# Varying a nanobody against a Roseobacteraceae phosphodiesterase

The target is a phosphodiesterase from Roseobacteraceae, or possibly one domain of it.

Target sequence: MVFAHKIVWITDLHQTVSGQVEGVNSRGRLEQVIEQINRDHPDALCCVASGDLCDKGDIEEYQALARTVGALTVPFVPMIGNHDSRDNLLAALPPVDPLAGYYQFRVDLAGGLTLLCLDTHLPGSDAGQMDQARLDWLADQLRQTVDRRVLVFAHHPPGPLGLGLLDDMPLLDHEPFVALLAAAPQVEHLCCGHVHRPVSGVIGGVPFTTLRSIAHQTRPPQSLRTWDDFVATDERPQYGVILIGADRVVIQSIDIESPV

Starting nanobody sequence: DVQLVESGGGLVQPGGSLRLSCAASGFTFILFAMGWFRQAPGKEREFIGGIGPNGRTTYYAVSVKGRFTISRDNSKNTLYLQMNSLRPEDTAVYYCAAGYNVGGDLRESVHYWGQGTLVTVSS

Here is the predicted structure of the unmutated complex.
């Protein structure tokens, strides 16, 4: 088989107790993407949600999220974003063997594949940051995984990405982070959320991708010049299919069908 | 604290049946695949079957397929193993496991293990 392993990837779910955010039925959209995943990708190893799981970070939002993702056929790997509350997320959806005090952890999968799921949350900010403890953990995991294939997930991308106002909310002080990834040839891709737009490129020799949100999308940078320009777009939510072959990692973006 | 607690083991005659349960606590059960492993005396621990988070996908080792049935009740955070047509070679300590690999035989994907329950099938 050309692709031996598959991971499904979603981001920026913005779940709420009401099921609505910014005029969008974010619960209905998450339910639709789960139906598509279950129909089309039951062979995926897991589904990673790369942060902003809930819009306000209330414990009741995480309880509602858990009920909704309970319909998945494949395991679910939640991660923290800037909208999430670290304390409430740790309490509601405790991760496996995390860095103590952070929502940062490692997932080992079939085929010698490791996911490093990072906590870029900076309390009180829409930007992200990794303090020395989180960077030290990452360095240690990279040293331990030299004989594995590694994908890194981080909610905040290292900026700038040419996204106008969104470039003011990046992963701050990103140079040590990028340097760690660049020095680790087993790192095959960096997967990020946060910006609600599909972007791909290379930062410091490290290939990266972002996706559109499950909930609402930001305008292209040519159209988002002030925060007064914020408007939900007609662009469909999408999910990612990460395909792992012997000599390649391929990420397909798939629009959800007929979003609510 | 994460706990996986197996119960229902015991002594049974060949051809008999047993139902094992595994009560889970301390983690978000519905996010994980679950599985059963067993270890006979002097043997390595072997995978016998797994079940996906929503309970709809199952996978079985060849040695038990058709005789064993895995199920889960997500409202009770409980995993089950129904064992029918038991044979002396099914004698082992049975372990509940939680991880990210549905139907996989890969110990590296197991994040939590139970302490085990003994099943003895006497000839």
């Amino acid at each position: 088989m050309v692709f031996a392993h598959k991971i499904v990837w979603i981001t920026d779910l913005h779940q709420t107790v009401s099921g609505q955010v910014e005029g969008v039925n974010s619960r209905g959209r998450l339910e639709q993407v789960i139906e598509q995943i279950n129909r089309d990708h039951p062979d995926a190893l897991c589904c990673v949600a790369s942060g902003d799981l809930c819009d306000k970070g209330d414990i009741e939002e995480y309880q509602a999220l858990a009920r909704t993702v309970g319909a998945l056929t494949v395991p679910f790997v939640p991660m923290i974003g800037n909208h999430d509350s670290r304390d409430n997320l740790l309490a509601a959806l405790p991760p496996v063997d995390p860095l103590a005090g952070y929502y940062q952890f490692r997932v080992d999968l079939a085929g010698g594949l490791t996911l490093l799921c990072l906590d870029t949350h900076l309390p009180g900010s829409d930007a992200g940051q990794m303090d020395q403890a989180r960077l030290d953990w990452l360095a240690d995991q990279l040293r331990q995984t030299v004989d594995r294939r590694v994908l890194v997930f981080a909610h905040h991308p290292p900026g700038p990405l040419g996204l106008g106002l969104l470039d003011d909310m990046p992963l701050l002080d990103h140079e040590p982070f990028v340097a760690l990834l660049a020095a680790a040839p087993q790192v095959e891709h960096l997967c990020c959320g946060h910006v609600h737009r599909p972007v791909s490129g290379v930062i410091g020799g490290v290939p990266f991708t972002t996706l559109r949100s499950i909930a609402h999308q930001t305008r292209p940078p040519q159209s988002l010049r002030t925060w007064d320009d914020f408007v939900a777009t007609d662009e469909r939510p999408q999910y990612g299919v990460i395909l792992i072959g012997a000599d390649r990692v391929v990420i397909q973006s798939i629009d959800i069908e007929s979003p609510v | 604290d994460v706990q996986l607690v197996e119960s229902g083991g015991g002594l049974v005659q060949p051809g008999g049946s047993l139902r094992l349960s595994c009560a889970a606590s301390g983690f978000t059960f519905i996010l994980f695949a679950m599985g059963w492993f067993r270890q006979a005396p002097g043997k390595e621990r072997e995978f016998i079957g797994g079940i996906g988070p929503n309970g709809r996908t199952t996978y079985y080792a060849v040695s038990v397929k058709g005789r064993f049935t895995i199920s889960r009740d997500n409202s009770k955070n409980t995993l089950y193993l129904q064992m029918n047509s038991l044979r002396p070679e099914d004698t082992a300590v049975y372990y509940c496991a939680a991880g990210y690999n549905v139907g996989g035989d890969l110990r590296e994907s197991v994040h939590y293990w139970g302490q085990g329950t003994l099943v003895t099938v006497s000839s």

All structures and changes in binding described here come from computation, not from measurement.

## 1. H111A

The first variant makes the substitution H111A in the binder's CDR3 loop, where histidine rests against target V96. Under H111A, predicted affinity rises sharply, and this variant becomes the template, the design on which further substitutions are made.

Alanine still touches V96. The imidazole ring may have added bulk or polarity poorly suited to this nonpolar contact.

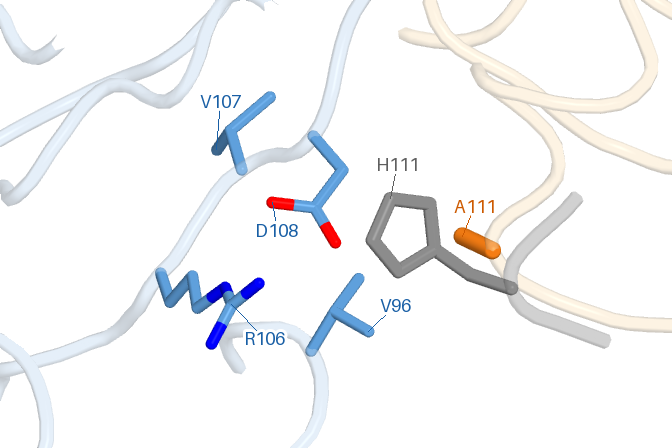
H111A beside target V96, R106, V107 and D108, with the old side chain gray, the new one orange and target residues blue. These views use one predicted model apiece and draw its polar contacts as dashes; the text counts only contacts that most of the models share.

## 2. L31H

Binder L31, in CDR1, lies against target F76 and P78 and shares a backbone hydrogen bond with F76. Following L31H, modelled binding is greatly reduced, and leucine stays.

The variant cannot be placed reliably, so its contacts are unknown. Histidine is probably too polar for this hydrophobic patch.

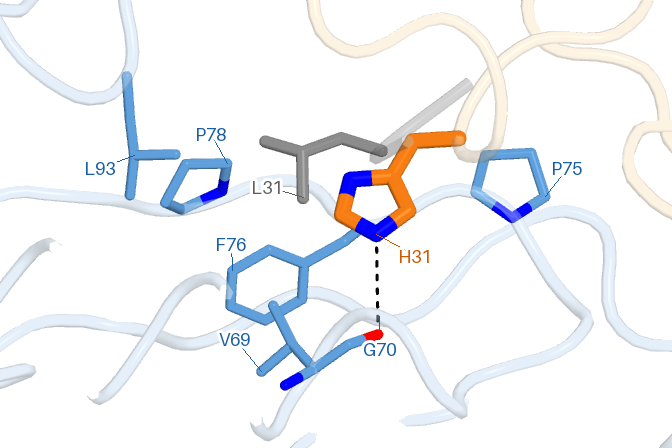
L31H among target V69, F76, P78 and L93.

## 3. T28I

T28I replaces a CDR1 threonine that touches target L93. Should it be adopted, the target is expected to be held far more weakly, so the template is unchanged.

Isoleucine still meets L93, but binder I30 leaves target A66, and binder N54 loses its backbone hydrogen bond with target L72. The larger group may shift the neighboring loops.

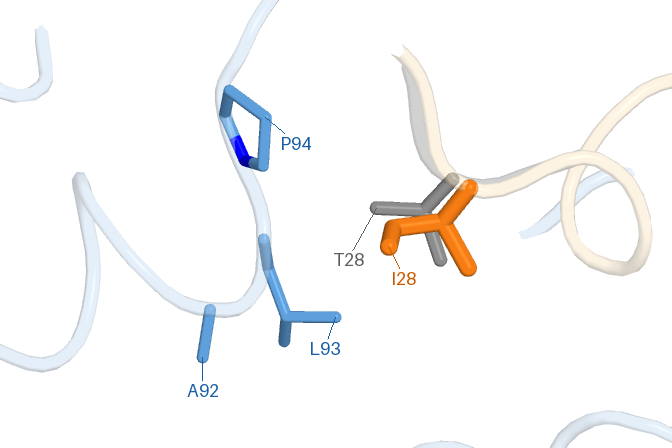
T28I beside target A92, L93 and P94.

## 4. L31W

L31W puts tryptophan in place of the leucine contacting target F76 and P78. With it, computed binding comes out much weaker than for the template.

Tryptophan keeps leucine's interactions and also reaches target A66, V69 and L93. In CDR2, however, P53 loses target T73, while N54 loses target A71 and its backbone bond with L72. The large ring seems to gain local contacts by displacing another loop.

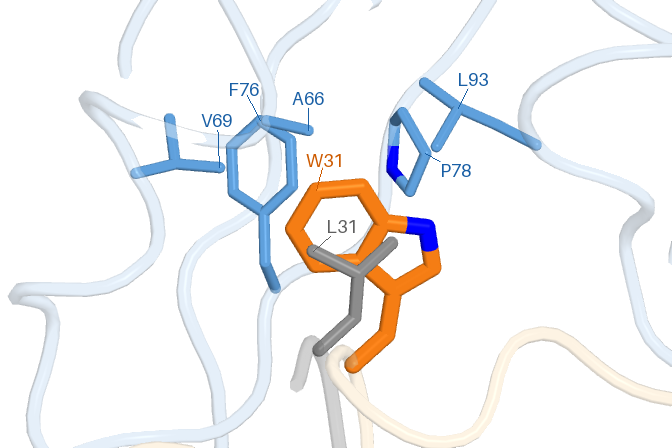
L31W among target A66, V69, F76, P78 and L93.

## 5. A111L

A111L enlarges the CDR3 alanine that touches target V96. Relative to the template, it is predicted to be detrimental to binding, and alanine is retained.

Leucine contacts V96 and finds no other partner. Since both histidine and leucine fare worse than alanine, small size probably matters here.

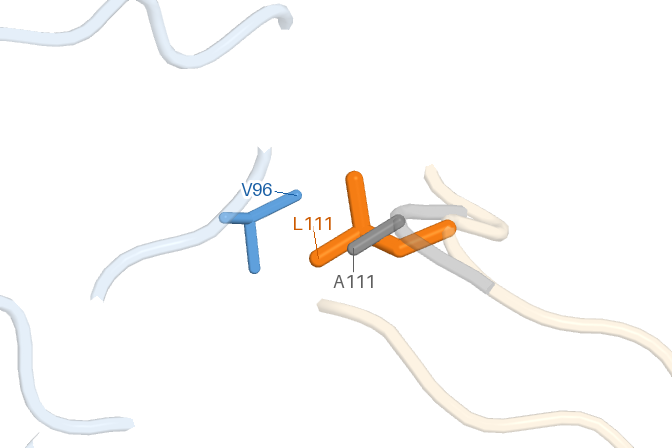
A111L next to target V96.

## 6. F32L

Binder F32, in CDR1, also leans on target V96. Should F32L be made, recognition of the target is predicted to deteriorate.

Leucine only grazes target P75 and V96. Binder T28 gains a hydrogen bond to the backbone of target P94, but binder N54 loses its backbone bond with target L72. The aromatic ring apparently fills space that leucine cannot.

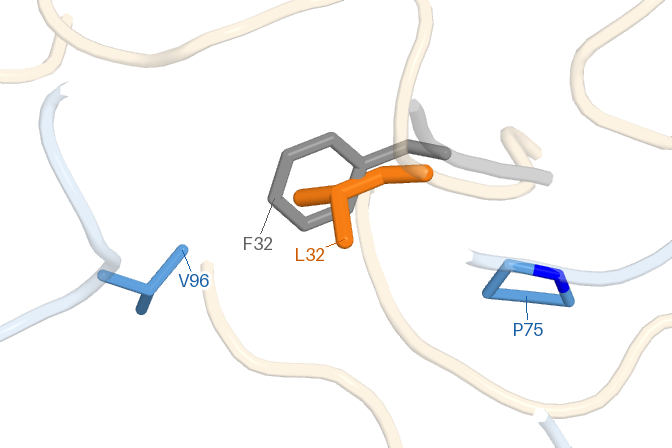
F32L near target P75 and V96.

## 7. G99Q

G99Q adds a side chain to a CDR3 glycine in marginal contact with target P75. Under this substitution, computed affinity falls steeply.

Glutamine merely brushes target V96. Binder Y100 loses target V77, and binder E108 loses both its contact with target A110 and its hydrogen bond to the backbone of target G111. The loop may have to rearrange to accommodate glutamine.

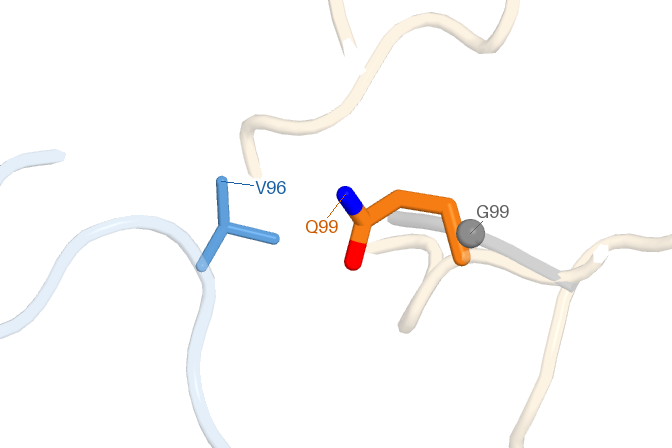
G99Q near target V96, with the old binder laid onto the new pose.

## 8. Y100A

Binder Y100, in CDR3, spans target P75, V77, V107 and L109. Following Y100A, predicted binding is severely reduced.

No dependable bound arrangement emerges. A methyl group presumably cannot cover the hydrophobic surface that the ring occupies.

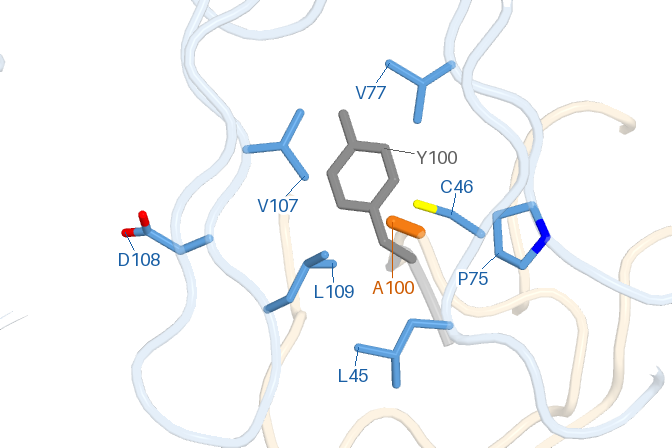
Y100A laid onto the earlier design's pose, near target P75, V77, V107 and L109.

## 9. F27W

F27W enlarges a CDR1 phenylalanine that just reaches target P94. Should it be adopted, the modelled hold on the target weakens.

Tryptophan makes the same glancing contact, so the contacts do not explain the decline.

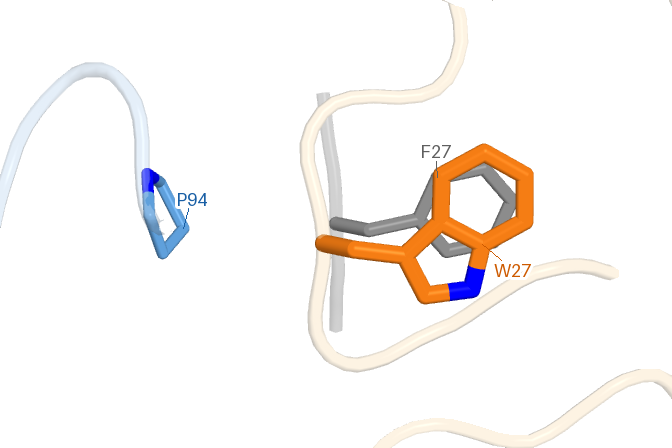
F27W next to target P94.

## 10. P53G

Binder P53, in CDR2, sits against the target loop residues T73, V74 and P75. With P53G, predicted binding comes out far weaker than for the template.

The variant's position on the target is uncertain. Glycine removes both a nonpolar ring and a backbone restraint, and either loss could be responsible.

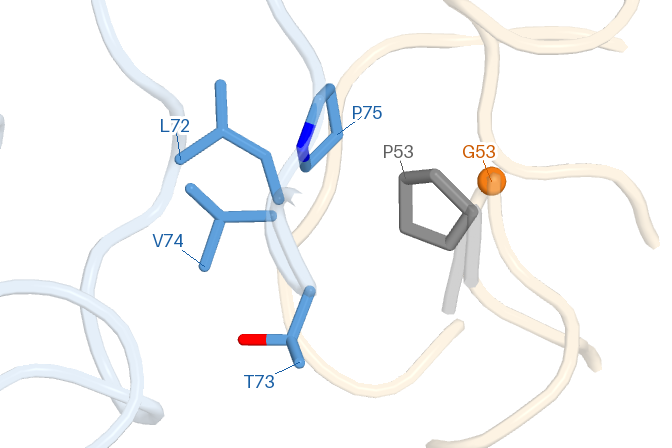
P53G along target L72, T73, V74 and P75.

## 11. Y100N

Y100N puts a small amide in place of the tyrosine covering target P75, V77, V107 and L109. It is expected to be highly detrimental to binding, and the template still carries only H111A.

The model again gives no trustworthy placement. Together with the alanine variant, this suggests that the site needs a large hydrophobic face.

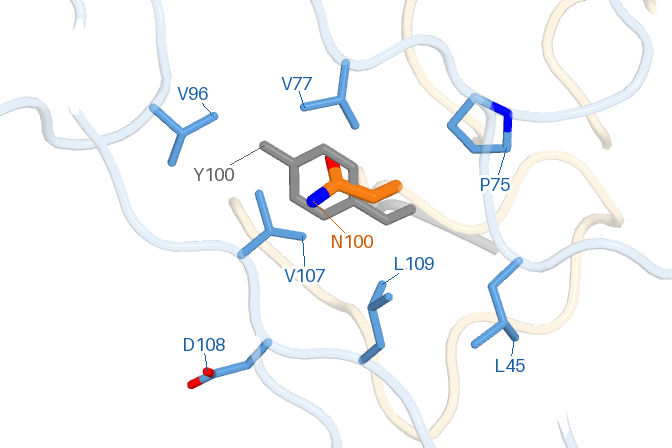
Y100N laid onto the earlier design's pose, near target P75, V77, V107 and L109.

## 12. N101G

Binder N101, in CDR3, rests against target L45. Should N101G be made, recognition of the target is predicted to improve, and this variant becomes the template.

Glycine forms a backbone-to-backbone hydrogen bond with L45, and binder V102 gains contacts with target D43 and L45. Removing the side chain probably lets the main chain turn or approach closely enough to pair with this target loop.

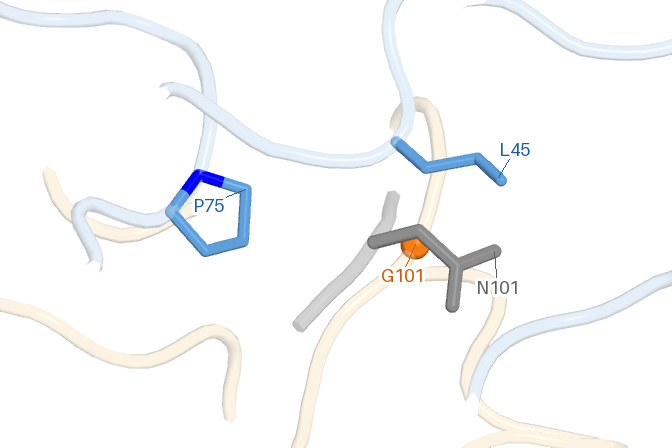
N101G near target L45 and P75.

## 13. V102I

V102I lengthens the CDR3 valine that now touches target D43 and L45. Under this substitution, predicted affinity hardly moves, and the template keeps valine.

Isoleucine meets the same residues, so its extra carbon appears tolerated but unused.

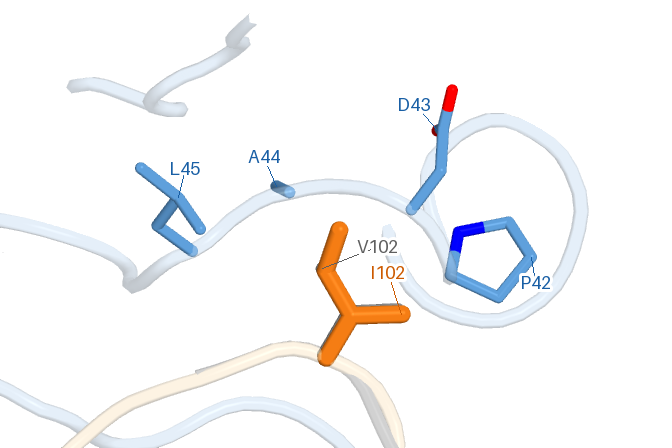
V102I beside target P42, D43, A44 and L45.

## 14. N54W

Binder N54, in CDR2, touches target L72 and hydrogen bonds to the backbone of target A71 and L72. Following N54W, modelled binding is greatly reduced, and asparagine stays.

Tryptophan lies against target A71 and T73 without those bonds, and binder I30 loses target A66. Added bulk seems a poor exchange for polar pairing with exposed backbone.

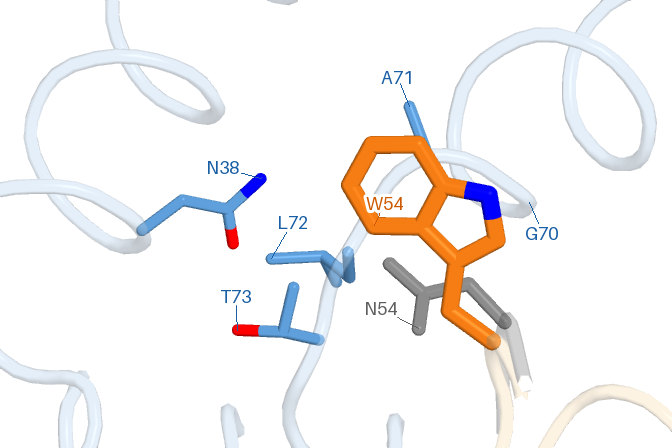
N54W near target A71, L72 and T73.

## What the predictions favor

The best design is H111A + N101G. It is predicted to bind far better than the starting nanobody, and its interface is modelled with confidence.

Final sequence: DVQLVESGGGLVQPGGSLRLSCAASGFTFILFAMGWFRQAPGKEREFIGGIGPNGRTTYYAVSVKGRFTISRDNSKNTLYLQMNSLRPEDTAVYYCAAGYGVGGDLRESVAYWGQGTLVTVSS

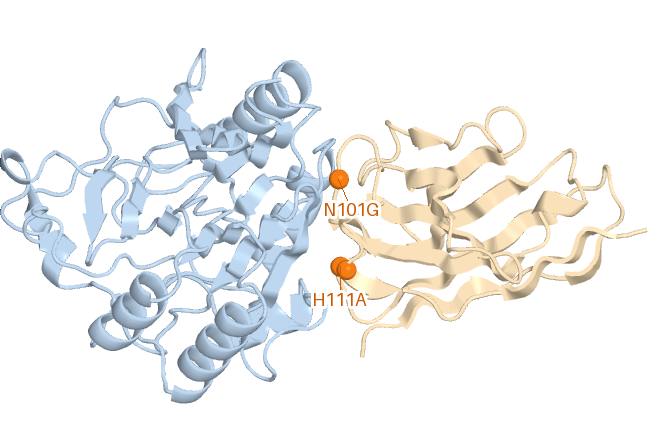
The final complex, with the target pale blue, the binder pale orange and the H111A + N101G positions as orange spheres.

The predictions favor well-fitted hydrophobic side chains on the target's nonpolar surface. On the binder, these are a large ring at Y100 over target P75, V77, V107 and L109, a medium aliphatic group at L31 against target F76 and P78, and an aromatic ring at F32 against target V96. In CDR2, rigid P53 and hydrogen-bonding N54 suit the target stretch from A71 to P75.

Around binder Y100, they favor small CDR3 residues: glycine at 99 and 101, and alanine at 111. Binder position 102 accepts valine or isoleucine.

They disfavor trimming binder F32, P53 or Y100, placing histidine at 31, and adding bulk at 27, 28, 31, 54, 99 or 111. New contacts from a larger side chain must be weighed against those lost elsewhere in the interface.